# Nanobody variants against N-acetylneuraminic acid phosphatase

The target was N-acetylneuraminic acid phosphatase from Chondrichthyes, possibly a single domain of it: MYIPISFKDRDSCKLLKYCLLYLYCYFPSHKTQVKDLLITQHGYEESAAHLVIEKFYMKLENGHPGSSMQRDIDKERALLFELAIQETNGTKPDKGLAAECYFLWKNTRLKHIHIPAEVKAMLRKLRQSYKLLLLTNGSSSVQREKIKVCQCEKYFDIIVVGGEQQEQKPASSIFQECFRLLEVKPDACVMIGDDLKTDIQGGVNAGVRATIWINNNNLKPDAHNAVPDHTVKTVLEVKDILERFN

The starting nanobody, numbered sequentially along its chain, was: EVQLVESGGGLVQPGGSLRLSCAASGFIFSIKYMSWVRQAPGKGLEWIGRISTSGKTYYNPSLKSLVTISRDNSKNTLYLQMNSLRAEDTATYYCAREVLIVTLPKYESYGGMDYWGQGTTVTVSS

All structures and effects here were computed rather than measured, with each outcome reflecting how a predicted interface was rated.

## Candidate 1: L100F

In the starting design, the first template, Leu100 of the binder's CDR3 loop lay against target Ile158 and formed backbone hydrogen bonds with target Asp157 and Ile159. Phenylalanine here made a far poorer predicted binder. No reliable pose emerged, but the larger, rigid ring may have kept the two backbones from pairing.

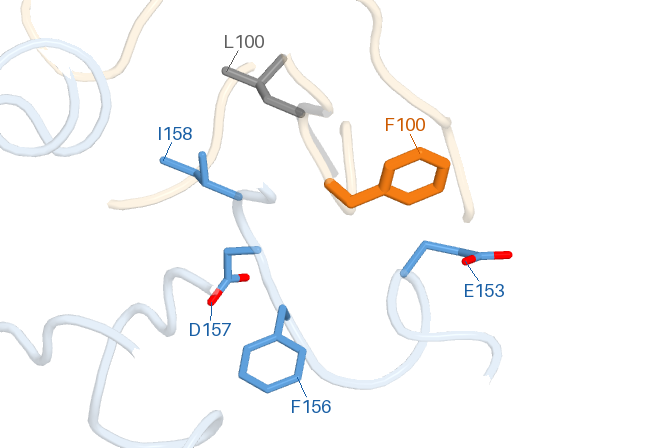
L100F near target Glu153, Phe156, Asp157 and Ile158, with the old side chain gray, the new one orange and target residues blue. These views use one predicted model apiece and draw its polar contacts as dashes; the discussion ignores those that don't recur across predictions.

## Candidate 2: I101T + Y110R

Both edits fell in CDR3, where Ile101 touched target Ile159 and Tyr110 rested on target Arg144. The candidate was a poorer predicted binder than the template, and its placement was uncertain. Threonine may have weakened a hydrophobic contact, or the new arginine may have repelled Arg144, but the pair did not separate these effects.

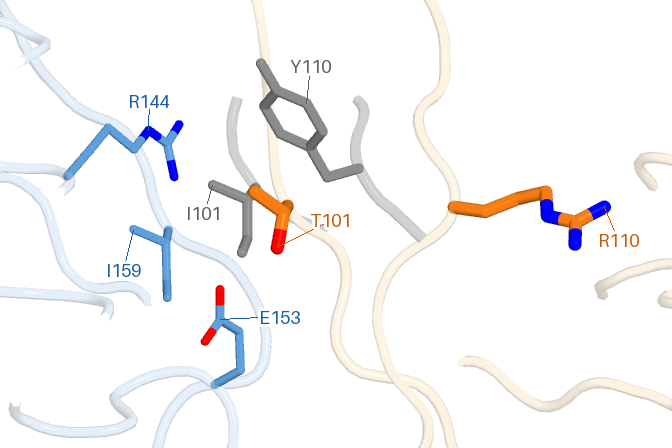
I101T + Y110R with target Arg144, Glu153 and Ile159.

## Candidate 3: I31D

Ile31 in CDR1 contacted target Cys13, Tyr130 and Lys131. Swapping it for aspartate gave a better predicted binder, which became the template. Asp31 kept only the Lys131 contact, and binder Lys32 lost its hydrogen bond to the backbone of target Arg127. An acidic side chain plausibly suited the nearby lysine, although no salt bridge was modelled.

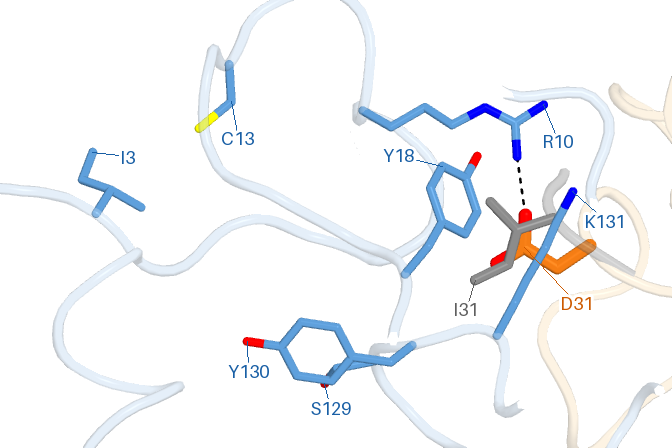
I31D with target residues including Cys13, Tyr130 and Lys131.

## Candidate 4: I101T

Binder Ile101, which leaned on target Ile159, was now changed to threonine on its own. The result was a much poorer predicted binder, with no dependable pose. Threonine branches like isoleucine but is smaller and polar, so this spot probably needed a fuller hydrocarbon surface. Because the template had changed since candidate 2, the comparison did not isolate Y110R.

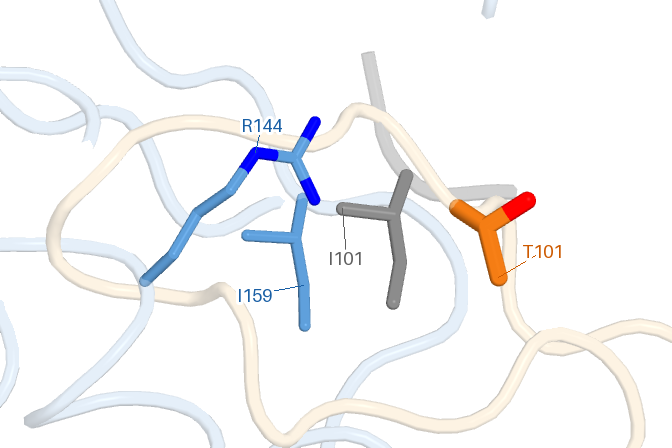
I101T laid onto the earlier design's pose, beside target Arg144 and Ile159.

## Candidate 5: I101Y

The same isoleucine, still against target Ile159, was replaced by tyrosine. This too was a far poorer predicted binder, and it could not be placed with confidence. With both a smaller polar residue and a large aromatic one disfavored, the position seemed to require a closely fitting aliphatic side chain.

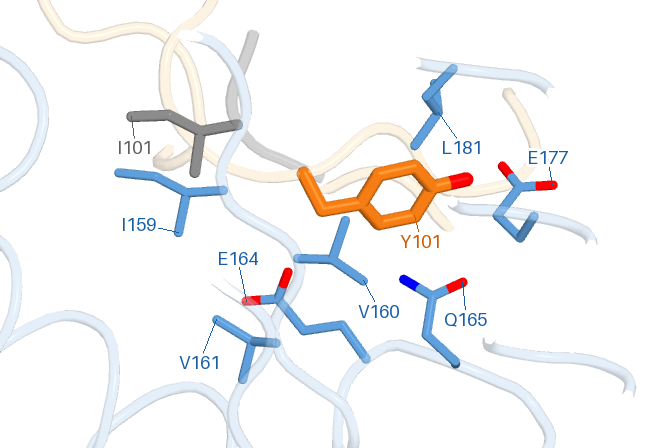
I101Y with target residues including Ile159, Val160 and Val161.

## Candidate 6: S52F + V99S

Ser52 in CDR2 hydrogen-bonded to target Glu183, while Val99 in CDR3 nestled against target Glu153, Asp157 and Ile159. Changing both produced a much poorer predicted binder whose contacts could not be trusted. Phenylalanine lacks serine's hydroxyl, and serine offers less packing surface than valine, so either edit could have been responsible.

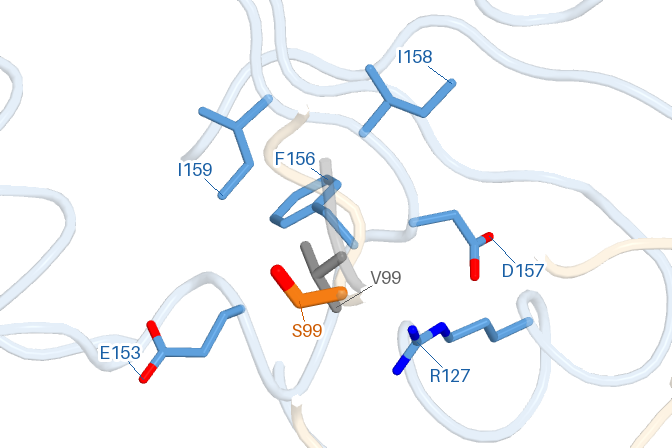
V99S laid onto the earlier design's pose, near target Glu153, Asp157 and Ile159.

## Candidate 7: R97F + Y107A

In CDR3, Arg97 sat near the like charge of target Arg127, and Tyr107 touched Glu177 on a target helix. Relative to the template, the candidate was a far poorer predicted binder. Its pose was unresolved. Any relief of charge repulsion was apparently outweighed, perhaps by lost tyrosine packing or by a change in the support at the loop's base.

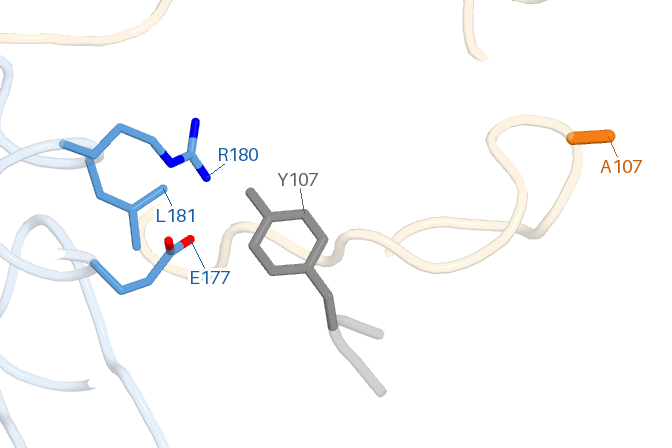
Y107A laid onto the earlier design's pose, with target Glu177, Arg180 and Leu181.

## Candidate 8: R97K

This edit changed binder Arg97 alone, keeping a positive charge near target Arg127. Lysine made a much poorer predicted binder, again without a credible pose. The contacts did not explain this. Arginine's flat, hydrogen-bonding guanidinium group may have helped shape CDR3 in a way that neither lysine nor phenylalanine could.

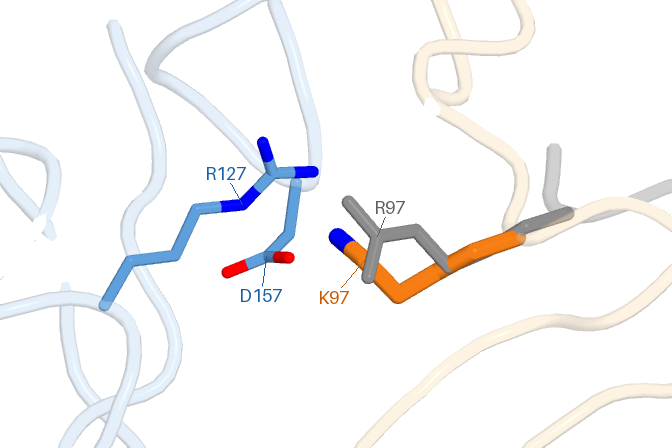
R97K with target Arg127 and Asp157.

## Candidate 9: T103V + Y107S

Thr103 in CDR3 hydrogen-bonded to target Arg144, and binder Tyr107 lay against target Glu177. A far poorer predicted binder resulted, with no settled position on the target. Valine keeps threonine's shape but lacks its hydroxyl, while serine lacks tyrosine's ring. Both candidates that shortened Tyr107 fared badly, which suggested that the ring mattered, though neither tested it alone.

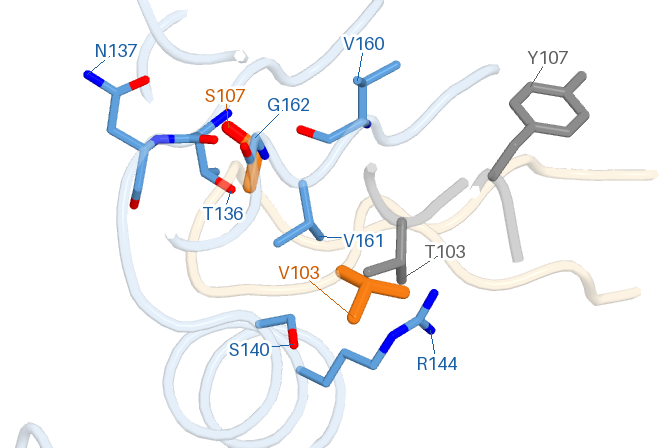
The T103V + Y107S variant laid onto the earlier design's pose, near target Arg144, Val160 and Val161.

## Candidate 10: V99E

Binder Val99, in contact with target Glu153, Asp157 and Ile159, became glutamate. The nanobody was a much poorer predicted binder for it. No trustworthy contacts were available, but a carboxylate between two acidic residues would likely be repelled. A need for compact, nonpolar packing would also fit the earlier candidate carrying serine here.

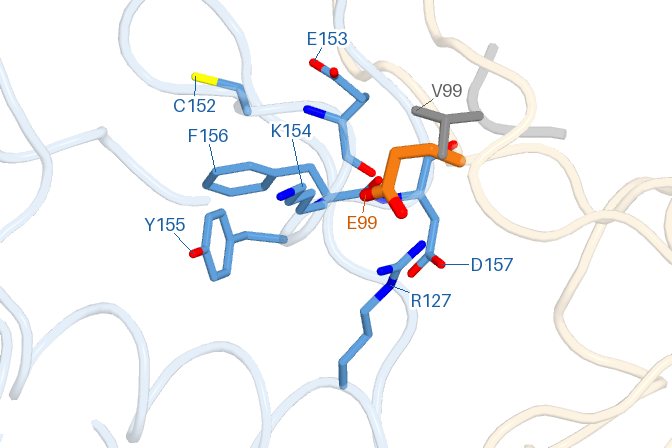
V99E laid onto the earlier design's pose, near target Glu153, Phe156 and Asp157.

## Candidate 11: T53G

Thr53 in CDR2 hydrogen-bonded to target Glu183 through both its backbone and its side chain. With glycine, the design was a better predicted binder and took over as the template, carrying I31D along. Gly53 only grazed Glu183, so direct contacts did not account for the gain. Glycine's backbone freedom may have let the loop settle with less strain.

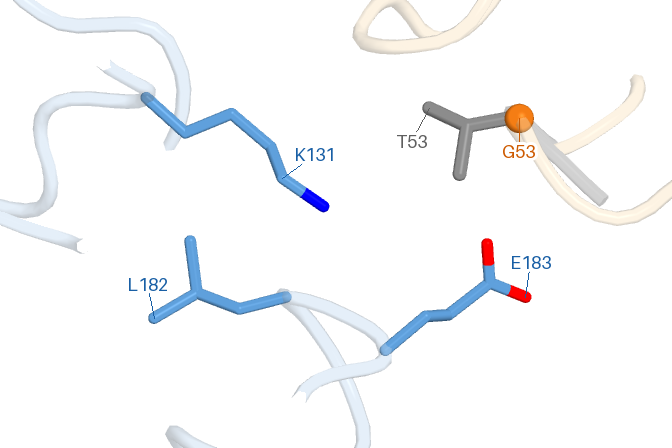
T53G with target Lys131, Leu182 and Glu183.

## Candidate 12: L104G + G112A

In CDR3, Leu104 touched target Val160 and Ile174 and paired its backbone with target Val161, whereas Gly112 had no consistent target contact. Together the edits yielded a better predicted binder, and both entered the template.

Gly104 gave up leucine's contacts and made a backbone hydrogen bond to target Gln165, while Ala112 met target Glu153. Binder Tyr107 gained packing and a backbone hydrogen bond with Gln165, and binder Val102 shifted its packing from target Leu181 to Val160. Glycine may have let the loop turn toward Gln165 while alanine added a small anchor, but neither edit could be credited alone.

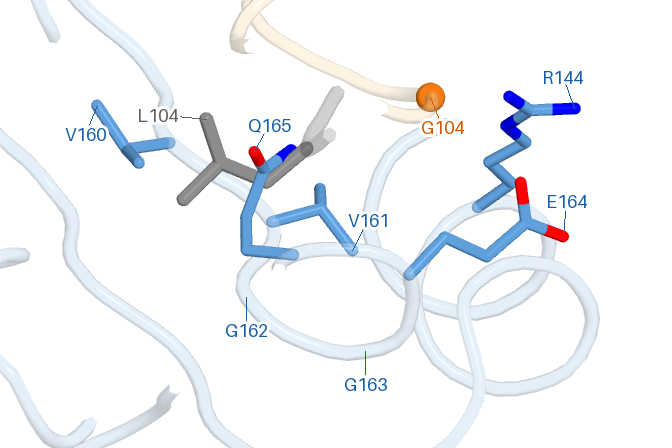
L104G with target residues including Val160, Val161 and Gln165.

## Candidate 13: L100D

Binder Leu100 still rested on target Ile158, its backbone bonded to target Asp157 and Ile159. Aspartate in its place left a far poorer predicted binder that lacked a reliable pose. Burying a charge beside Ile158 and close to Asp157 would probably be costly. Taken with L100F, this pointed to a need for both leucine's shape and its hydrophobicity.

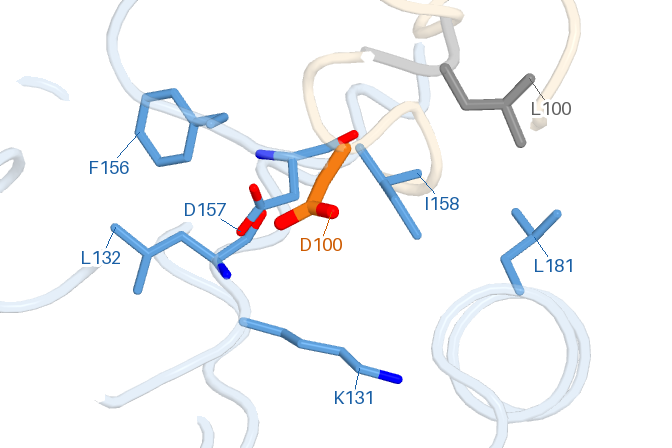
L100D laid onto the earlier design's pose, near target Phe156, Asp157 and Ile158.

## Candidate 14: S52G + S54A

Both CDR2 serines offered side-chain hydrogen bonds to target Glu183, and Ser54 also bonded to it through the backbone. Without these hydroxyls, the candidate was a poorer predicted binder, so the template stood. Gly52 scarcely reached Glu183, Ala54 kept only the backbone bond, and binder Val102 regained contact with target Leu181. The carboxylate probably benefited from at least one of the hydroxyls.

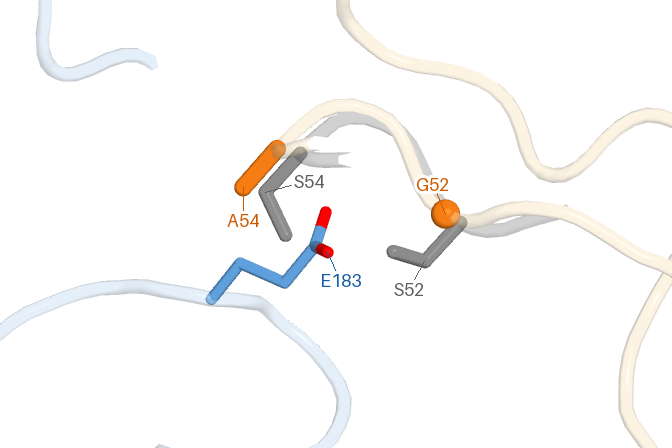
S52G + S54A with target Glu183.

## The final design

The best design was candidate 12, carrying I31D + T53G + L104G + G112A: EVQLVESGGGLVQPGGSLRLSCAASGFIFSDKYMSWVRQAPGKGLEWIGRISGSGKTYYNPSLKSLVTISRDNSKNTLYLQMNSLRAEDTATYYCAREVLIVTGPKYESYGAMDYWGQGTTVTVSS

It was a far better predicted binder than the start, and its interface was modelled with moderate confidence.

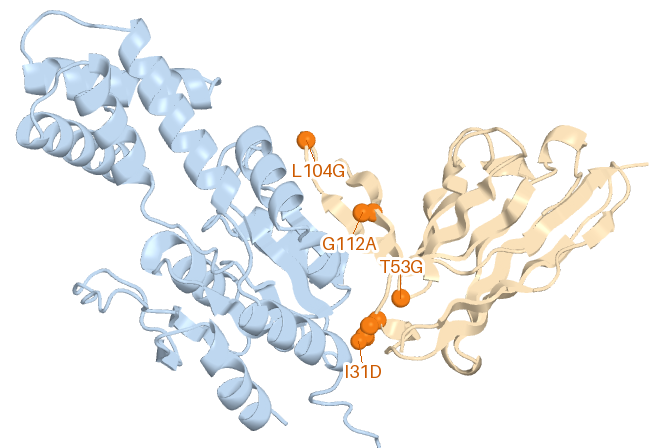
The whole final complex, with the target pale blue, the binder pale orange and side chains that differ from the start as orange spheres.

## What this target wants from a binder

The predictions favored an interface built on CDR3, with the backbones of Leu100 and Val102 paired along target Asp157, Ile159 and Val161. Aliphatic side chains suited binder positions 99 to 101, where every polar, acidic or aromatic replacement tried belonged to a poorer predicted binder. Binder Arg97 was worth keeping despite its like-charged neighbor, since even lysine was disfavored. On the weaker evidence of paired edits, the predictions also favored binder Gly104 with Ala112, and retaining Thr103 and Tyr107.

Around this core, they favored aspartate over isoleucine at binder position 31, beside target Lys131, and a glycine at 53 between serines that hydrogen-bonded to target Glu183. Removing both hydroxyls was a change to avoid. Salt bridges from binder Lys32 to target Asp157 and from binder Asp114 to target Arg127 persisted in the final model, although no candidate tested them.